# Mutations in a minibinder directed at the bacterial repressor LexA

Target, LexA: MERKGYIRKAFNQSRSIELVRRDALPGAVELPLLGEVAAGQPIEAVPDTETVLVPPDLLRKKGENYVLRVVGNSMIDEQIRDGDYIIVNSRPTAEDGEMVVALVGGESATVKKLYRERDGRVRLQPANETLSPIFVDPDDLTVQGIVVGVIRRY

Starting binder: RPSALPFSVRDPRFQPRPGVAVNRVTLTDDDGRERVLLLSFAQLLEMRRELRRHGVTRYRYRIRAAQ

All structures and binding effects described here were computed rather than measured, and they may be mistaken.

(1) The first mutant changed the binder's Arg48 to Leu and Tyr59 to Trp, and predicted target engagement was greatly reduced relative to the starting design. Arg48, on the first helix, had hydrogen-bonded to the backbone of target Leu33 and Asp48, which a leucine side chain cannot do. Tyr59, in a loop, had rested on target Pro47. The mutant could not be placed reliably, and the two effects could not be separated.

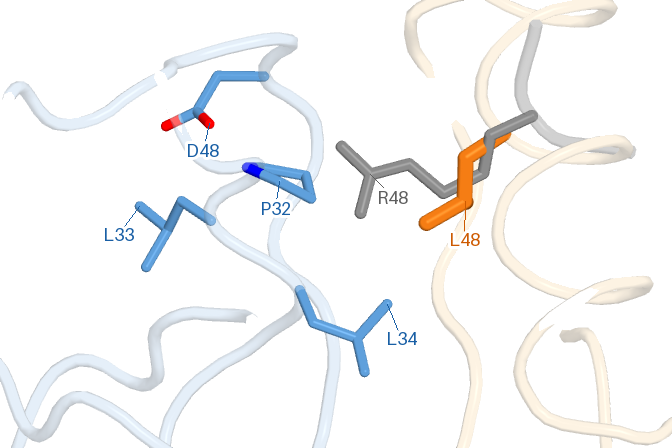
Arg48 to Leu, with the old side chain in gray, the new one in orange, and target Pro32, Leu33, Leu34 and Asp48 in blue. The close-ups each come from a single predicted structure, whose polar contacts are dashed; some don't hold up in repeat predictions, and the text doesn't count them.

(2) For Leu44 to Lys, predicted binding was lower than for the starting design. This helix residue had packed against target Leu34, and no dependable binding mode emerged with lysine. A charged side chain was probably a poor partner for that hydrophobic surface.

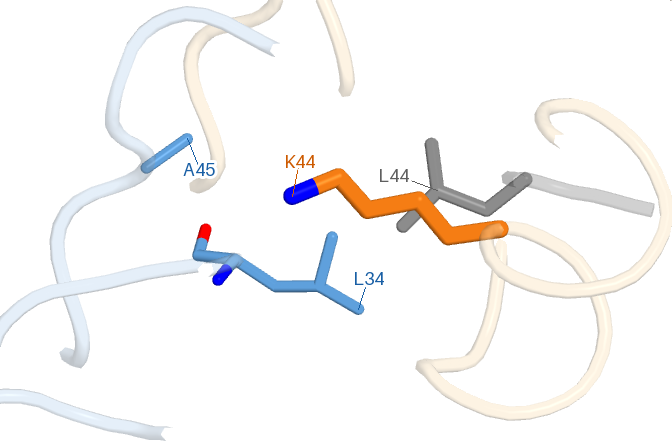
Leu44 to Lys, beside target Leu34 and Ala45.

(3) With Arg52 to Tyr, the predicted outcome was essentially unchanged affinity. The helix arginine had only grazed target Thr49, whereas the tyrosine packed against it. The closer contact brought no evident benefit, and the starting design was retained.

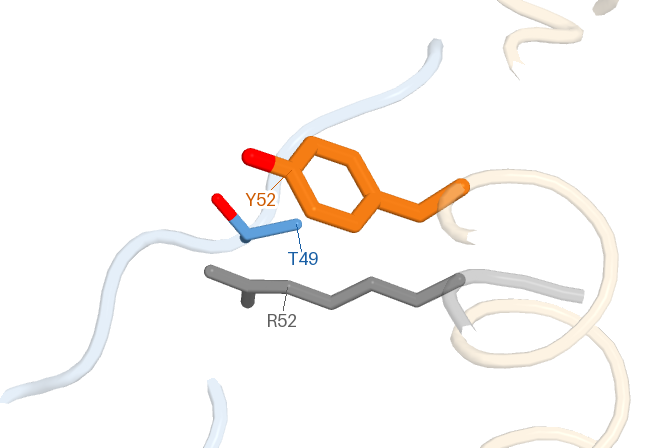
Arg52 to Tyr, beside target Thr49.

(4) In the modelled complex, the Tyr59 to Arg mutant bound far less favorably than the starting design. Aromatic rings pack well against proline, and a flexible, charged arginine probably could not replace the ring on target Pro47. Its own contacts remained uncertain.

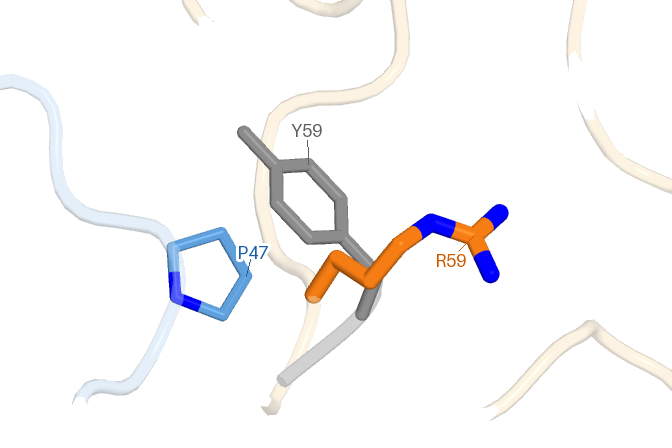
Tyr59 to Arg, overlaid on the earlier design's pose, with target Pro47.

(5) With Arg58 to Leu and Arg62 to Asp, the target was expected to be held more weakly, and neither mutation was kept. Loop residue Arg58 had made no stable contact, while Arg62, on the third strand, had lain against target Pro42 and Glu44. Repulsion between aspartate and Glu44 was a plausible cause, but the mutations were not tested separately and the bound arrangement was unclear.

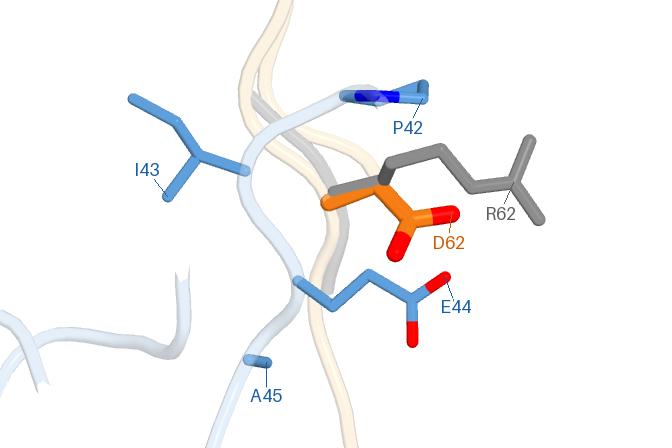
Arg62 to Asp, with target Pro42, Ile43, Glu44 and Ala45.

(6) The predicted effect of Ala21 to Gln was improved target engagement, making this mutant the best design so far. The loop alanine had made no lasting contact. The longer glutamine packed against target Pro92 and hydrogen-bonded to the backbone of target Val143, apparently adding an anchor. Meanwhile, binder Leu45 exchanged contact with target Glu64 for contact with Leu34.

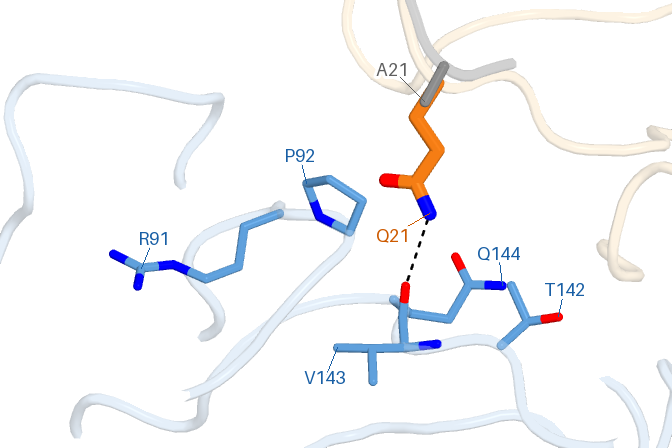
Ala21 to Gln, with target Arg91, Pro92, Thr142, Val143 and Gln144.

(7) For Leu44 to Gly, computed binding was much lower than for the best design so far. The contact with target Leu34 vanished, binder Leu45 lost target Pro32 and Leu34, and binder Ala42 lost target Glu64. New contacts, from binder Arg48 to target Leu34 and from binder Arg60 to target Glu44, did not compensate. Glycine removed hydrophobic surface and may also have loosened the helix.

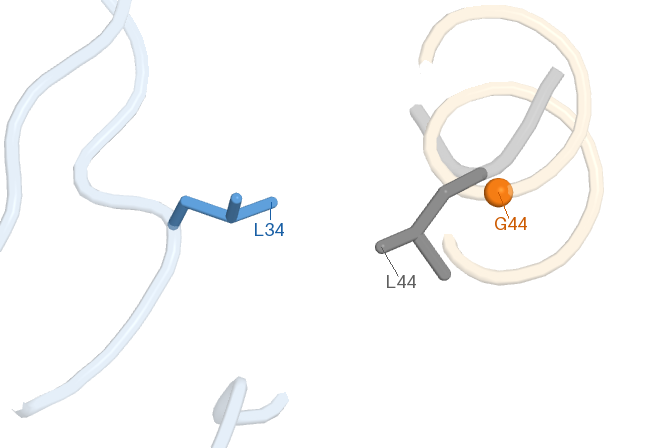
Leu44 to Gly, beside target Leu34.

(8) Tyr59 to Phe together with Ala65 to Pro gave a large predicted loss of affinity. Loop residue Ala65 had packed against target Gly106 and Thr142 and shared a backbone hydrogen bond with Gly106. Proline lacks an amide hydrogen and restricts the backbone, so it may have disrupted that pairing. The missing Tyr59 hydroxyl could also have mattered, and no reliable complex was available to distinguish the two.

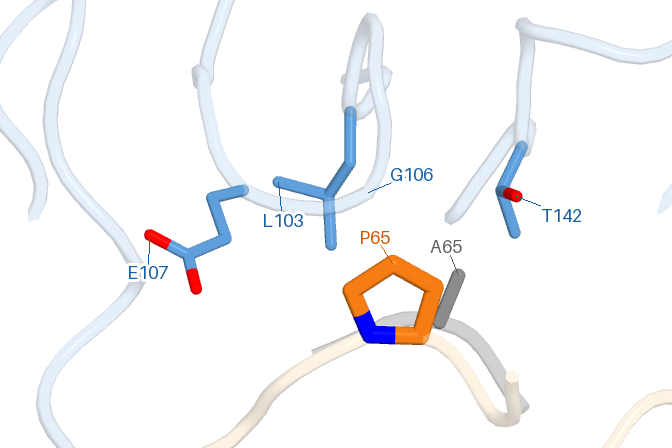
Ala65 to Pro, with target Leu103, Gly106, Glu107 and Thr142.

(9) As modelled, the mutant carrying Asn23 to Phe and Arg62 to Ala bound far less favorably than the best design so far. Asn23, on the first strand, had hydrogen-bonded to target Gln144, and Arg62 had packed against target Glu44. Phenylalanine could not supply that hydrogen bond, and alanine offered little packing surface. Either loss might have contributed, although the mutant's placement was unresolved.

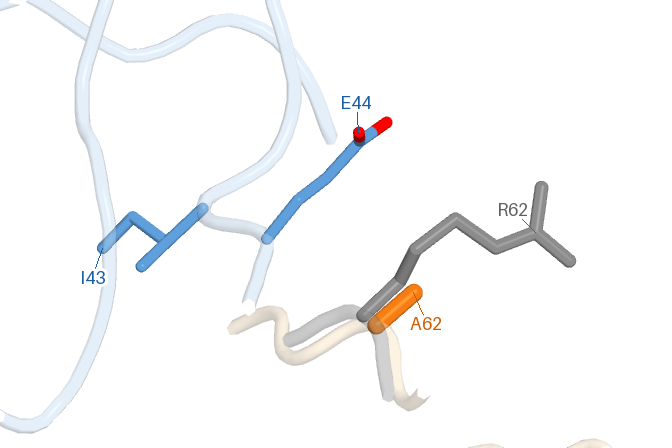
Arg62 to Ala, overlaid on the earlier design's pose, with target Ile43 and Glu44.

(10) Had Gln21 to His and Arg60 to Thr been adopted, the predicted hold on the target would have been weaker. His21 still touched target Pro92 but lacked the hydrogen bond to the Val143 backbone. Thr60, on the third strand, preserved the packing against target Val46. The lost hydrogen bond was the likelier explanation, though the paired mutations left this unproven.

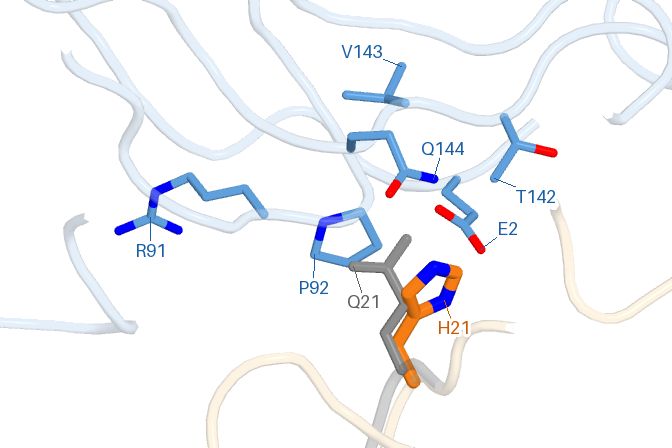
Gln21 to His, with target residues including Pro92, Val143 and Gln144.

(11) Leu45 to Ile improved predicted target engagement and was carried forward alongside Gln21. The helix leucine had contacted target Pro32 and Leu34, and isoleucine kept both while adding Glu64. Binder Arg48 gained packing against target Leu34 as binder Leu44 and Ile63 lost it. The differently branched side chain may have seated the helix better while remaining hydrophobic.

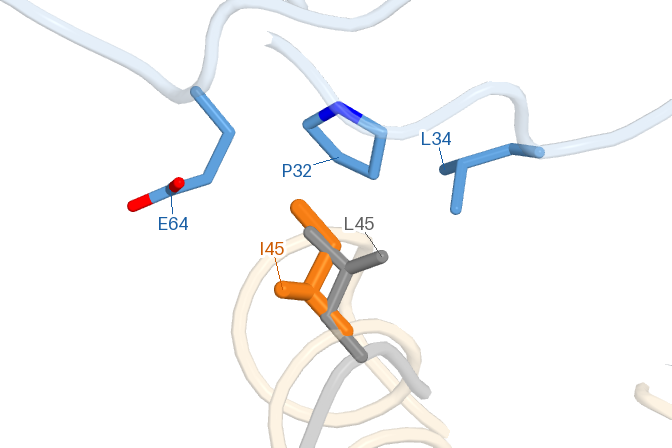
Leu45 to Ile, with target Pro32, Leu34 and Glu64.

(12) For Thr57 to Phe with Arg62 to Phe, predicted binding was about steady, and the pair was not kept. Loop position 57 only brushed target Pro47 with either side chain. Phe62 gave up a salt bridge to target Glu44 but packed against both Glu44 and Pro42, suggesting that a positive charge was not essential there.

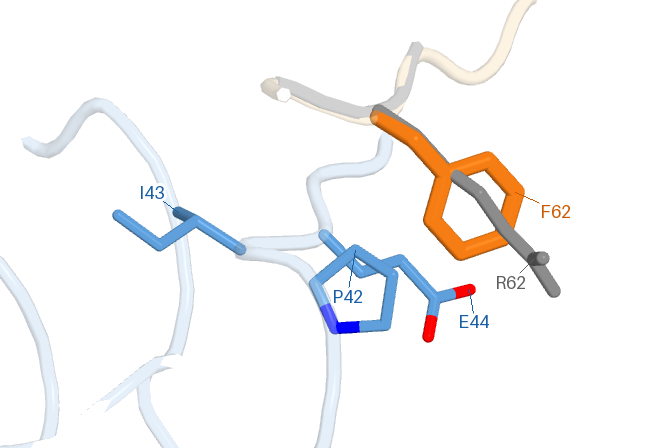
Arg62 to Phe, with target Pro42, Ile43 and Glu44.

(13) With Leu44 to Trp, the predicted outcome was a large loss of affinity. Leu44 made only slight contact with target Leu34 in the best design so far, so lost packing alone hardly explained the result. The mutant had no well-defined placement, and its bulky ring may have been too large for the space between helix and target.

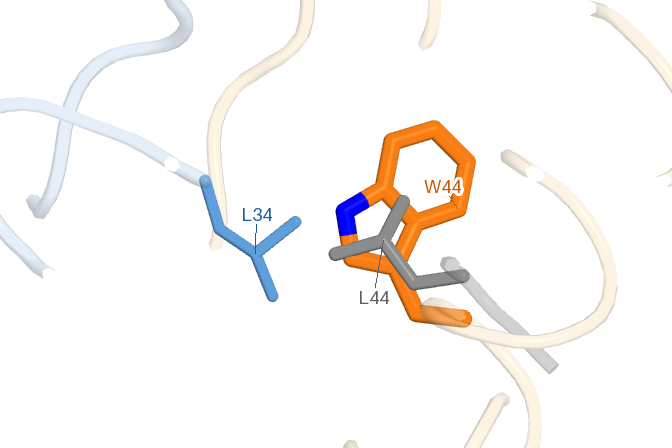
Leu44 to Trp, beside target Leu34.

(14) In the computed complex, the Arg64 to Gly mutant bound about as favorably as the best design so far, which was retained. Arg64, on the third strand, had packed against target Glu107 and formed a salt bridge with it, whereas glycine only skimmed target Leu103, Gly106 and Glu107. Binder Arg62 took up a salt bridge to Glu107 and gained packing against target Pro42, which may have offset the loss.

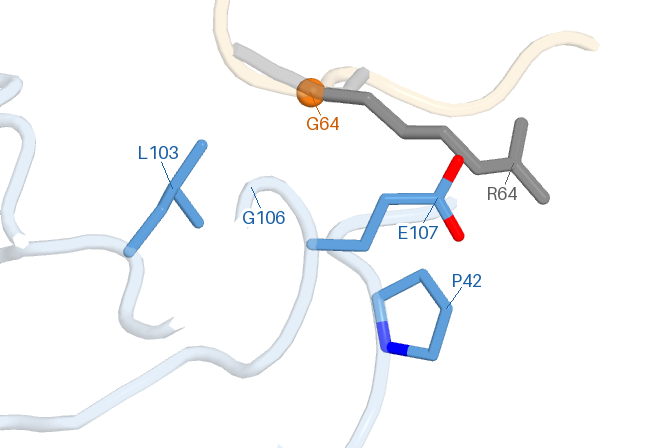
Arg64 to Gly, with target Pro42, Leu103, Gly106 and Glu107.

(15) With Arg48 to Leu alone, the target was expected to be held far more weakly. Arginine had hydrogen-bonded to the backbone of target Leu33 and packed against Leu34, while leucine scarcely reached Leu34. This isolated one mutation from the first mutant and suggested that the position needed arginine's length and hydrogen-bonding tip.

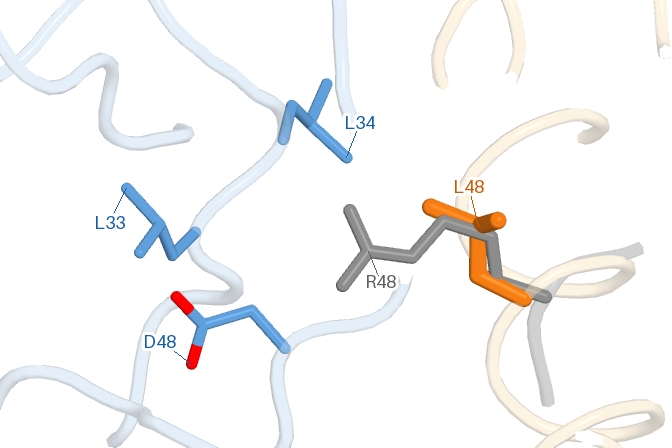
Arg48 to Leu, with target Leu33, Leu34 and Asp48.

(16) The effect of Ala65 to Trp was a sharp reduction in predicted target engagement. Tryptophan packed against target Ile43, Val101, Leu103 and Gln144, but gave up alanine's contacts with Gly106 and Thr142, including the backbone hydrogen bond. Binder Arg64 also stopped packing against target Glu107. The added hydrophobic contact apparently could not replace the close backbone approach that a small residue allowed.

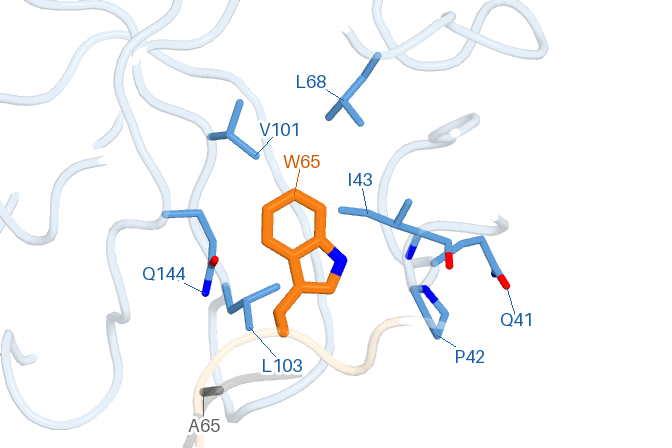
Ala65 to Trp, with target residues including Ile43, Val101, Leu103 and Gln144.

(17) For Phe41 to Ile with Tyr61 to Phe, predicted binding was higher, and both mutations joined the best design so far. On the helix, Ile41 kept target Leu34, Glu64 and Tyr66 but released Ser90 and Gln144. On the third strand, Phe61 lost tyrosine's hydrogen bond to the target Leu34 backbone but kept its packing and backbone pairing with target Ala45. Binder Leu44 regained target Leu34, and binder Arg48 added a hydrogen bond to the target Val46 backbone and packing against Asp48. Binder Ala42, Ile45 and Arg60 lost contact with target Glu64, Leu34 and Val46, respectively. Smaller side chains may have let the helix settle differently, but neither mutation could be credited alone.

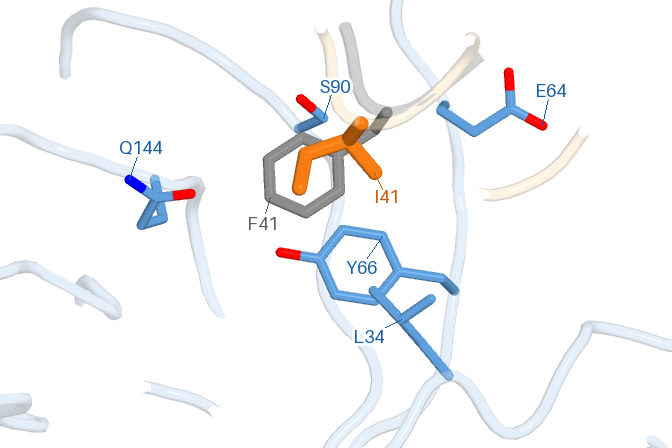
Phe41 to Ile, with target Leu34, Glu64, Tyr66, Ser90 and Gln144.

(18) Ala65 to Trp, repeated on the updated design, gave a large predicted loss of affinity. Alanine had still packed against target Gly106 and Thr142 and paired with the Gly106 backbone. This time the mutant could not be positioned with confidence, again consistent with a poor fit for a bulky residue.

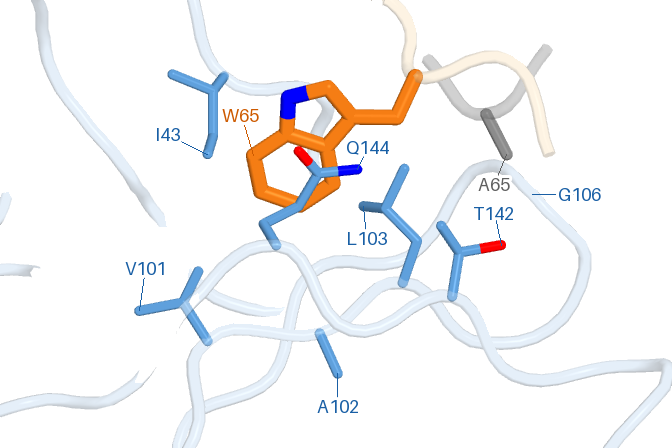
Ala65 to Trp, with target residues including Ile43, Leu103, Gly106 and Thr142.

The best design overall was mutant 17, which combined Ala21 to Gln, Phe41 to Ile, Leu45 to Ile and Tyr61 to Phe. Its predicted binding was far better than that of the starting design, and its interface was modelled with confidence.

Final binder: RPSALPFSVRDPRFQPRPGVQVNRVTLTDDDGRERVLLLSIAQLIEMRRELRRHGVTRYRFRIRAAQ

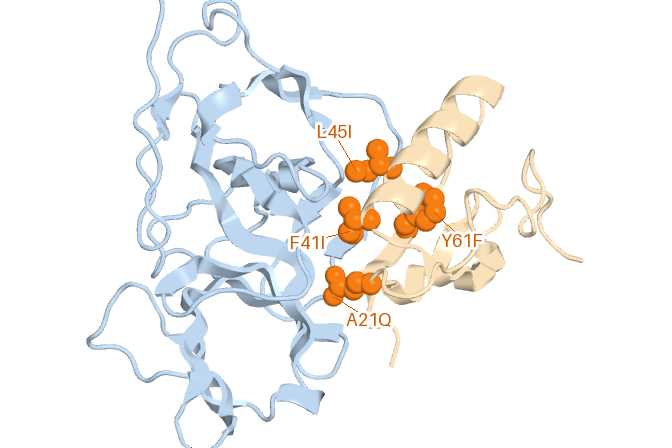
The final complex, with the target in pale blue, the binder in pale orange, and side chains that differ from the start as orange spheres.

Taken together, the predictions favored a binder helix with medium-sized aliphatic side chains, Ile41, Leu44 and Ile45, against the target surface formed by Pro32, Leu34, Glu64 and Tyr66. They also favored polar side chains long enough to reach the target backbone, namely Arg48 at target Leu33, Val46 and Pro47, and Gln21 at target Val143. In the final model, Arg48 also formed a salt bridge with target Asp48, and binder Asn23 hydrogen-bonded to target Gln144. Binder Tyr59 supplied an aromatic ring for target Pro47, while binder Phe61, Ile63 and a small Ala65 paired backbone to backbone with target Ala45, Ile43 and Gly106, respectively.

Binder positions 52, 57 and 64 tolerated the replacements tried, and position 62 accepted phenylalanine. The predictions disfavored lysine, glycine or tryptophan at 44, leucine at 48, arginine at 59 and tryptophan at 65. Histidine at 21, phenylalanine at 23, aspartate or alanine at 62 and proline at 65 also appeared unfavorable, although that evidence came only from double mutants.